A nanobody against a TIGR01741 family protein from Staphylococcus epidermidis

The starting design was a nanobody of 122 residues, set against a patch of helices and loops on a TIGR01741 family protein from Staphylococcus epidermidis. All structures and outcomes described here were computed, and none came from an experiment. Residues are numbered sequentially along each chain shown, not by an antibody numbering scheme.

The target sequence, which may be one domain of the protein, was: MIFEEQVSKFYNEIANEVSGMIPDSWQNIYFKIYINDEGSEAFFFFTKNNNNKTYYSGDIPELYNVSSDIYIDLLIEVQEKFRKLRAIFKKENQEPWTSCEFDFTNKGKLNVSFGYIDWKKS

The starting nanobody was: QVQLQESGGGLVQAGGSLRLSCAASGTTLSTNRVGWYRQAPGKERELVAGIYGRVLTTYADSVKGRFTISRDNAKNTVYLQMNSLKPEDTAVYYCAVSPPAGGLSLDNIDYWGQGTQVTVSS

In silico complex, binder last:
Amino acid sequence: MIFEEQVSKFYNEIANEVSGMIPDSWQNIYFKIYINDEGSEAFFFFTKNNNNKTYYSGDIPELYNVSSDIYIDLLIEVQEKFRKLRAIFKKENQEPWTSCEFDFTNKGKLNVSFGYIDWKKS
Amino acid sequence: QVQLQESGGGLVQAGGSLRLSCAASGTTLSTNRVGWYRQAPGKERELVAGIYGRVLTTYADSVKGRFTISRDNAKNTVYLQMNSLKPEDTAVYYCAVSPPAGGLSLDNIDYWGQGTQVTVSS
Repeated sequence: MIFEEQVSKFYNEIANEVSGMIPDSWQNIYFKIYINDEGSEAFFFFTKNNNNKTYYSGDIPELYNVSSDIYIDLLIEVQEKFRKLRAIFKKENQEPWTSCEFDFTNKGKLNVSFGYIDWKKS
Repeated sequence: QVQLQESGGGLVQAGGSLRLSCAASGTTLSTNRVGWYRQAPGKERELVAGIYGRVLTTYADSVKGRFTISRDNAKNTVYLQMNSLKPEDTAVYYCAVSPPAGGLSLDNIDYWGQGTQVTVSS
């Protein structure tokens, strides 16, 4: 499988997993991950069809009365997908990114941006 | 062409159990959102349980702790395990499918099953 096909496969898997963390309709998802060799931190925001309000992913367990443990495990699984994606870039001799903005819509539009600033060096 | 077929309904004594099945053709349940709904005579159809993505589930307060929604992706089938049944659980039960970005409110449902009758006697 060539590099572009591997990356596209991970993008699709990540999008599906993130959408499965939202127990409601949504229009836009704005996912952010900070990642390096030591760890990662991630969160997302989403919007719904009938208003312009932006919802924070961390509020999902309380807003929808879903298990915090299941929510945390799902977010960890998404972060592991990003770690595997990052490993593909390293294997292809690409500079390993340390952040990613992974934004997508309910119409299938995807925008991915990588950052290279080490978030642990503040 | 999408078809949803419920099965497993019937007559049961209060305190008993039933397991409903929803088998799908023409769509893949693993990538969609699936809900179980019920409608008693003279009442509005209501969401009983929903499954979003791989494992994220939600329940109506009236069934929480008694009902469990689950998915078998190999069989393209969603289940509703109903335990500790009460006479007020008597209704026609429907499964329904919504797209990956859709919610499970009634106005978001693309496809409905035909329904299966559950009757709980005292």

The nanobody reached the target with all three of its binding loops. From CDR1, Arg33 hydrogen-bonded to the target backbone at Ser19, Ile22 and Asp24. In CDR2, Tyr52, Val55 and Leu56 lay against a nonpolar surface formed by the target's Met21, Pro23, Val66 and Leu74, while Arg54 made a salt bridge to its Glu77. From CDR3, Ala101 sat against the target's Trp26 and Asn106. Each design that followed was made from the best design so far and compared with it, and every swap was in the nanobody.

The first design carried p.Val55Ile, at a CDR2 position where valine rested on the target's Leu74. The modelled interface was essentially unchanged, and the swap was not kept. Isoleucine still touched Leu74 and also reached the target's Ile70. Both side chains are branched and nonpolar, so either seems to suit this helical surface, and the added contact brought no clear benefit.

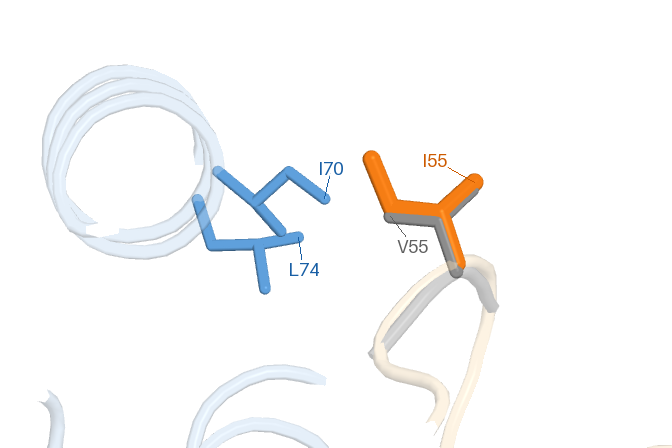
The p.Val55Ile swap beside target Ile70 and Leu74, with the old side chain in gray, the new one in orange and target residues in blue. Only one of the repeated predictions is pictured each time, with dashes for its possible hydrogen bonds; the description keeps to bonds found in a majority of the models.

Next door, p.Leu56Trp replaced a leucine that nestled against the target's Met21, Pro23 and Val66. The modelled interaction got weaker. Tryptophan kept those partners, added Ile70, Tyr71 and Leu74, and hydrogen-bonded to the backbone of Met21. The binder's Tyr52 also gained the target's Asp24, and its Val55 gained Ile70. These contacts do not explain the decline, though the large ring may have been an awkward fit.

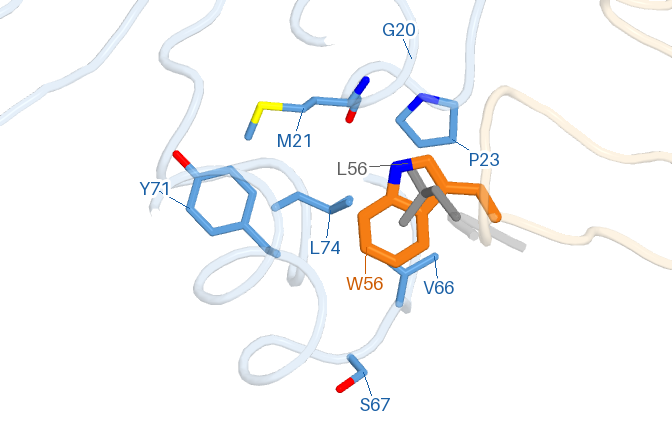
The p.Leu56Trp swap among target residues including Met21, Pro23, Val66, Tyr71 and Leu74.

In CDR1, p.Arg33Tyr exchanged the arginine that bonded to the target backbone at Ser19, Ile22 and Asp24. This design was a far poorer predicted binder, and it could not be placed on the target with confidence. Arginine's guanidinium group can donate hydrogen bonds to several backbone carbonyls at once, which a tyrosine hydroxyl probably could not imitate.

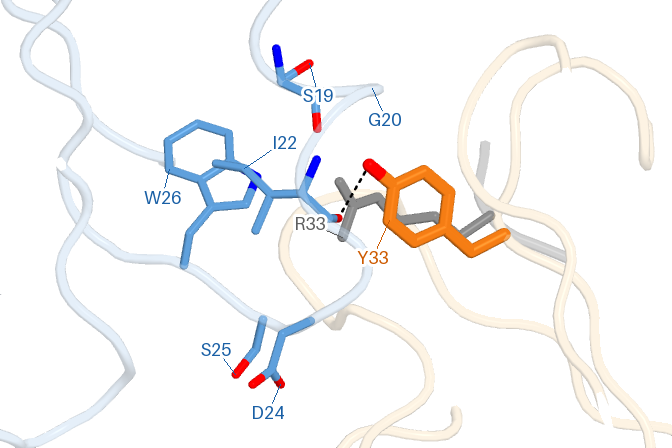
The p.Arg33Tyr swap near target Ser19, Ile22 and Asp24.

The next design combined p.Ser105Arg and p.Asn108Glu in CDR3, where neither original residue touched the target consistently. The modelled interface improved, and this became the best design so far, with both swaps carried forward. Arg105 formed a salt bridge with the target's Asp24 and a hydrogen bond with Ser25, and Glu108 also bonded to Ser25. Elsewhere, the binder's Arg33 and the backbone of its Pro100 each gained a hydrogen bond to the target's Ser19. The longer, charged side chains apparently reached a polar loop that the shorter ones had missed, although the credit cannot be divided between them.

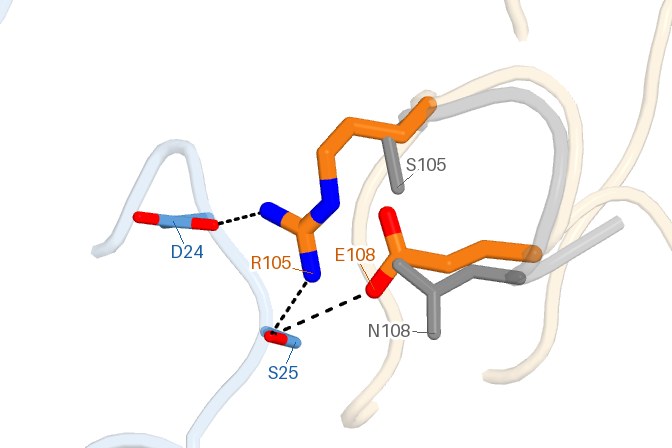
The p.Ser105Arg and p.Asn108Glu swaps beside target Asp24 and Ser25.

Back in CDR2, p.Gly53Asn added a side chain where glycine only grazed the target's Gly20. The result was a poorer predicted binder. Asparagine pressed against Gly20, and the new bonds from the binder's Arg33 and Pro100 to the target's Ser19 disappeared. There may be little room here, so that a side chain nudges neighbouring loops out of position.

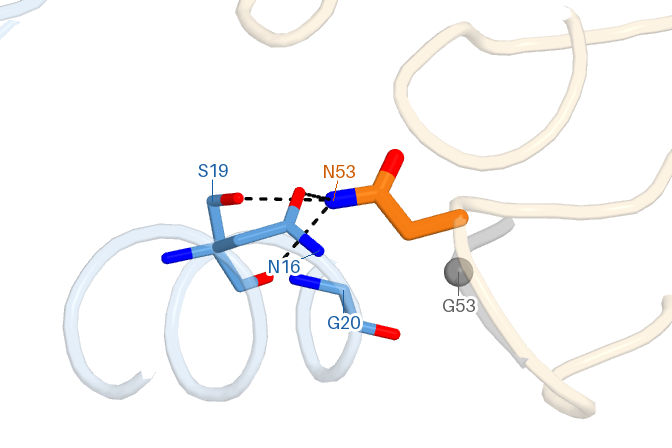
The p.Gly53Asn swap near target Asn16, Ser19 and Gly20.

With p.Tyr52Phe, the CDR2 tyrosine that lay on the target's Pro23 gave up its hydroxyl. The modelled interaction held about steady, and tyrosine stayed in the best design so far. Phenylalanine rested on Pro23 just as tyrosine had. Aromatic rings stack well against proline, and the hydroxyl seemed to contribute little.

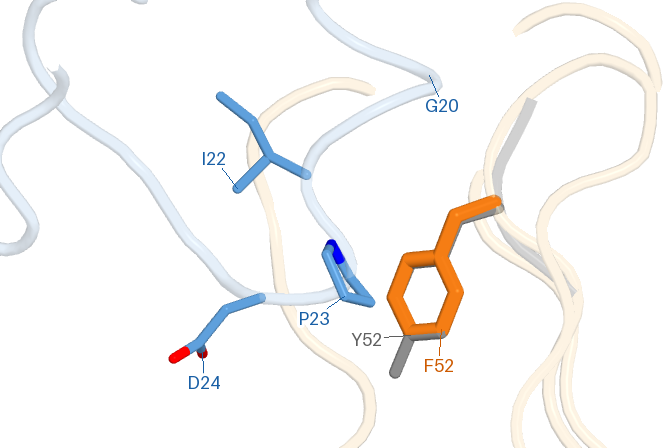
The p.Tyr52Phe swap with target Gly20, Ile22, Pro23 and Asp24.

The swap p.Ala101Met lengthened the CDR3 residue that touched the target's Trp26 and Asn106 and shared a backbone-to-backbone hydrogen bond with Trp26. The modelled interface deteriorated. Methionine preserved these local contacts, but the binder's Arg33 and Pro100 lost their recently gained bonds to the target's Ser19. Its extra bulk found no new partner and may have shifted the loop.

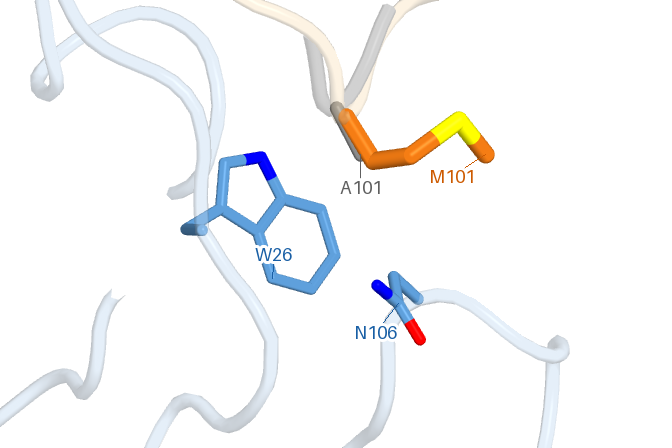
The p.Ala101Met swap against target Trp26 and Asn106.

Another design paired p.Arg54Gln with p.Ala101Leu, changing both the CDR2 arginine that bridged to the target's Glu77 and the alanine beside its Trp26 and Asn106. The modelled interaction got much weaker, and no reliable binding arrangement emerged. Neutral glutamine cannot form a salt bridge, and leucine may have crowded position 101 as methionine seemed to. Either swap, or both, could have been responsible.

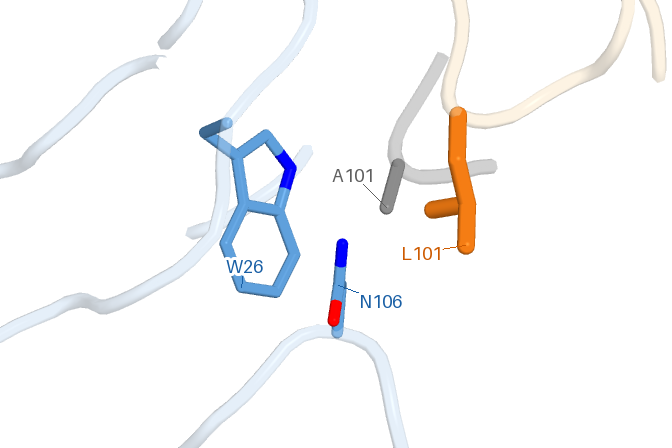
The p.Ala101Leu swap with target Trp26 and Asn106.

Then p.Tyr52Asn put a small polar amide in place of the ring on the target's Pro23. The modelled interface deteriorated sharply. Asparagine still touched Pro23 and hydrogen-bonded to its backbone, while the binder's Arg54 gained contact with the target's Gly20 and Leu74, including a backbone bond to Gly20. However, the binder's Leu56 came away from Met21 and Val66, and Arg33 lost its added bond to Ser19. This suggests that the ring had helped to seat CDR2, and that new hydrogen bonds were a poor substitute.

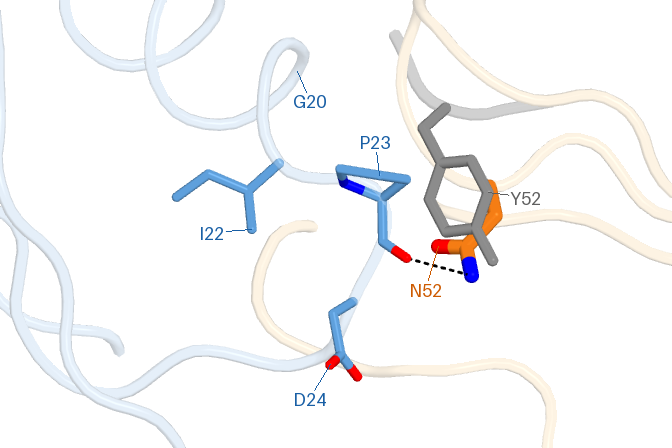
The p.Tyr52Asn swap near target Gly20, Ile22, Pro23 and Asp24.

The pair p.Tyr52Glu and p.Arg54Asn altered the CDR2 residues facing the target's Pro23 and Glu77, respectively. This was a much poorer predicted binder, whose position on the target was uncertain. It lacked both the ring and the salt bridge, and it brought a negative charge near the target's Asp24. Each is a plausible cost, but the design could not separate them.

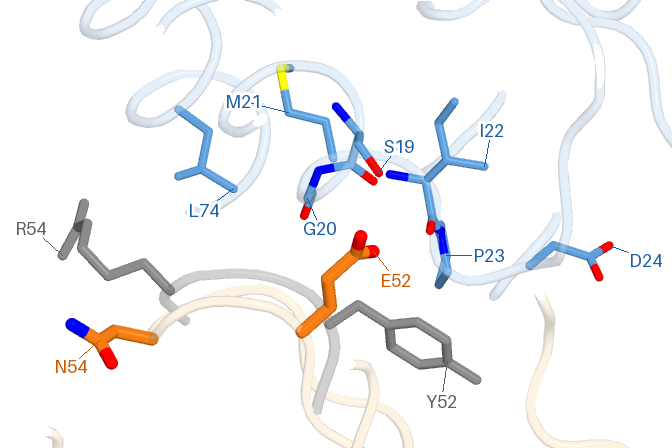
The p.Tyr52Glu and p.Arg54Asn swaps laid onto the earlier design's pose, with target residues including Pro23, Asp24 and Leu74.

In the following design, p.Thr57Leu changed a CDR2 threonine that just brushed the target's Val66, and p.Ala101Pro changed the alanine against Trp26 and Asn106. The modelled interaction weakened greatly. Leu57 found no consistent partner. Pro101 kept alanine's contacts, including the backbone bond with Trp26, but neighbouring Pro100 lost its bond to the target's Ser19. Consecutive prolines may have constrained CDR3 unfavourably, though the contacts hardly account for so large a drop and neither swap was tested alone.

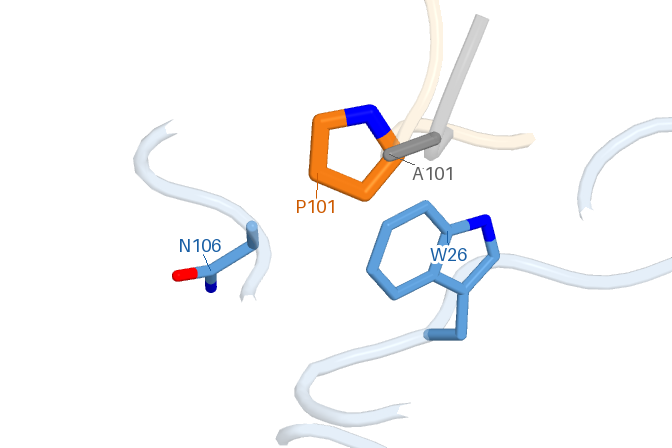
The p.Ala101Pro swap beside target Trp26 and Asn106.

The swap p.Tyr52Val offered the target's Pro23 a small nonpolar side chain instead of the tyrosine ring. The modelled interface deteriorated badly. Valine touched both Pro23 and the target's Gly20, but the added bonds from the binder's Arg33 and Pro100 to Ser19 were gone. Nonpolar character alone was apparently not enough, and the breadth of a flat ring probably mattered.

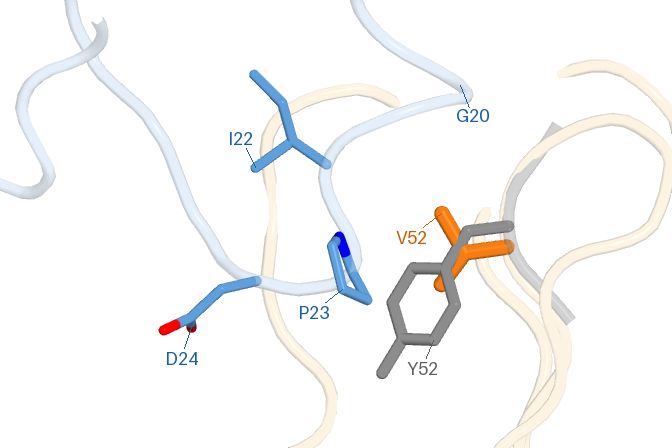
The p.Tyr52Val swap with target Gly20, Ile22, Pro23 and Asp24.

At the same position, p.Tyr52Asp set a short acidic residue where tyrosine met the target's Pro23. The design was a far poorer predicted binder and settled into no trustworthy pose. Loss of the ring again offers the simplest explanation, perhaps compounded by repulsion from the target's Asp24.

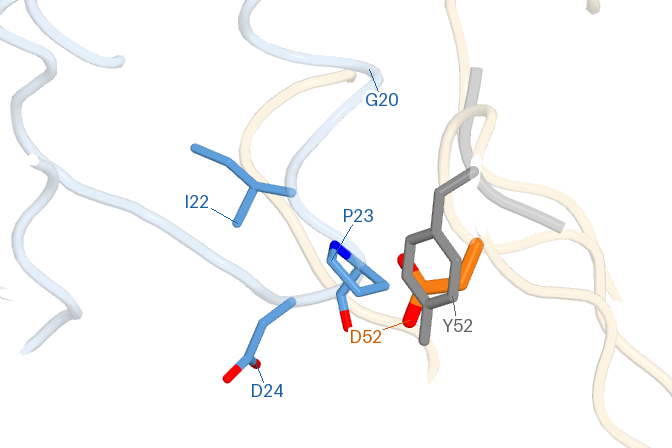
The p.Tyr52Asp swap near target Gly20, Ile22, Pro23 and Asp24.

A further design joined p.Tyr52Phe, over the target's Pro23, with p.Pro100Phe in CDR3, where proline's backbone bonded to the target's Ser19. The modelled interaction was about as strong as before, and neither swap was retained. Phe52 stayed on Pro23. Phe100 kept the backbone bond and spread across the target's Ala15, Asn16, Ser19, Trp26 and Phe104. Since p.Tyr52Phe alone had made little difference, position 100 seems to accept a large ring without profiting from it, for reasons the contacts leave unclear.

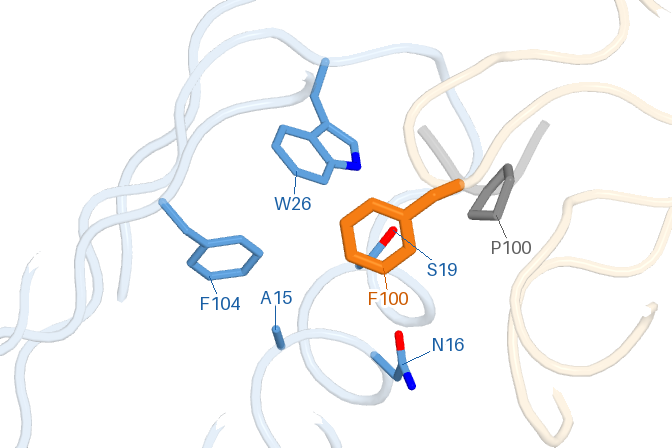
The p.Pro100Phe swap among target Ala15, Asn16, Ser19, Trp26 and Phe104.

The swaps p.Arg33Lys and p.Gly53Phe replaced the arginine bonded to the target's Ser19, Ile22 and Asp24 and the glycine skimming its Gly20. The modelled interaction became far weaker, with no dependable placement of the nanobody. Lysine keeps the positive charge but lacks arginine's broad, planar array of hydrogen-bond donors, and phenylalanine is larger than the asparagine that had already fared poorly at position 53. Both may have hurt, but their shares are unknown.

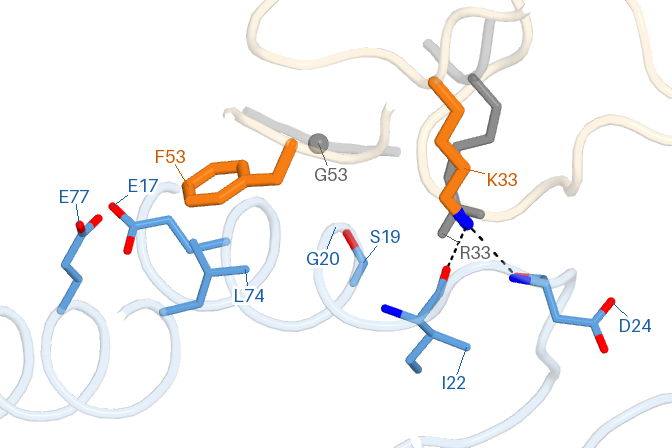
The p.Arg33Lys and p.Gly53Phe swaps with target residues including Ser19, Gly20, Ile22, Asp24 and Glu77.

With p.Thr57Ala, a methyl group replaced the threonine side chain that lay at the fringe of the target's Val66. The modelled interaction got stronger, and this became the new best design so far. Alanine also made only glancing contact with Val66, so the contacts do not explain the gain. A small side chain may have let CDR2 settle more comfortably.

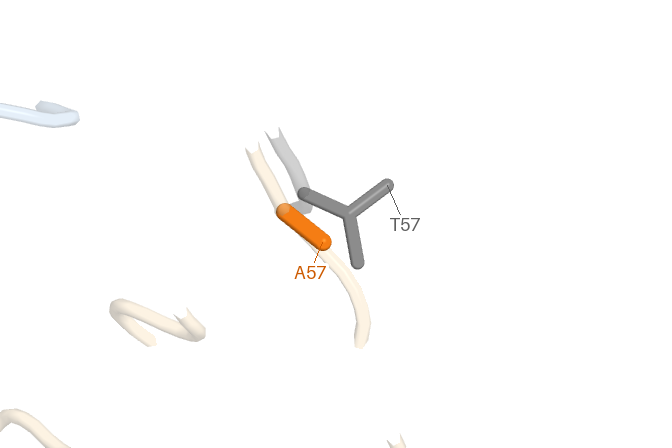
The p.Thr57Ala swap, with no target residue close enough to be drawn.

Then p.Gly102His placed a ring at a CDR3 position where glycine scarcely met the target's Asp24 and Ser25. The modelled interface was much the same, and the swap was not kept. Histidine remained at the margin of those residues, while the binder's Pro100 lost its backbone bond to the target's Ser19. The position seems to have room for a side chain, but offered this one no firm partner.

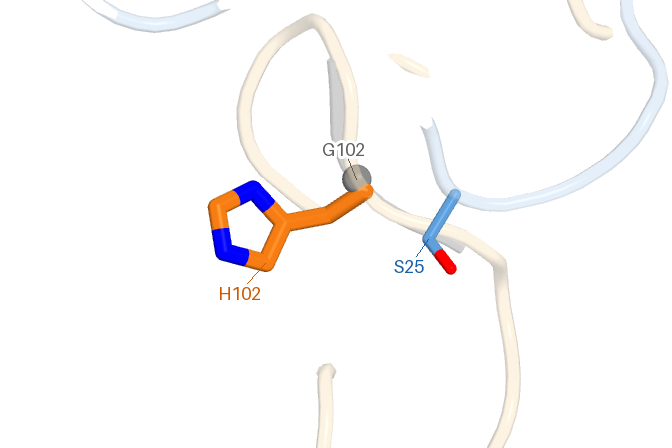
The p.Gly102His swap near target Ser25.

The best design overall therefore carried p.Thr57Ala, p.Ser105Arg and p.Asn108Glu. It was a far better predicted binder than the start, and its interface was modelled with confidence. The original contacts remained, with Leu56 now also touching the target's Leu74. Arg105 bridged to the target's Asp24, Glu108 bonded to its Ser25, and Arg33 and Pro100 both held its Ser19.

Its sequence was: QVQLQESGGGLVQAGGSLRLSCAASGTTLSTNRVGWYRQAPGKERELVAGIYGRVLATYADSVKGRFTISRDNAKNTVYLQMNSLKPEDTAVYYCAVSPPAGGLRLDEIDYWGQGTQVTVSS

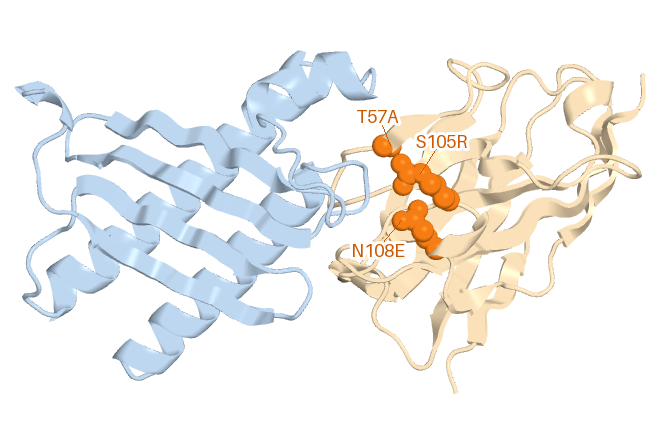
The whole final complex, with the target in pale blue, the binder in pale orange and the side chains that differ from the start as orange spheres.

Against this target, the predictions favor a binder that grips the stretch from Ser19 to Trp26 and covers the nonpolar surface beside it. They favor arginine at binder position 33 to engage the target backbone, and an aromatic ring at 52, either tyrosine or phenylalanine, on the target's Pro23. Moderate aliphatic side chains suit 55 and 56, facing the target's Met21, Val66 and Leu74. Small residues are preferred at 53, 57 and 101, namely glycine at the first and alanine at the other two. Arg105 and Glu108 together suit the target's Asp24 and Ser25. Arg54 is worth keeping opposite the target's Glu77, although it was only ever changed alongside another swap.

The predictions argue against replacing Arg33, removing the ring at 52, or adding bulk at 53, 56 and 101. They also give little reason to chase contacts for their own sake: larger side chains at 55, 56 and 100 all touched more of the target, yet none gave a better predicted binder.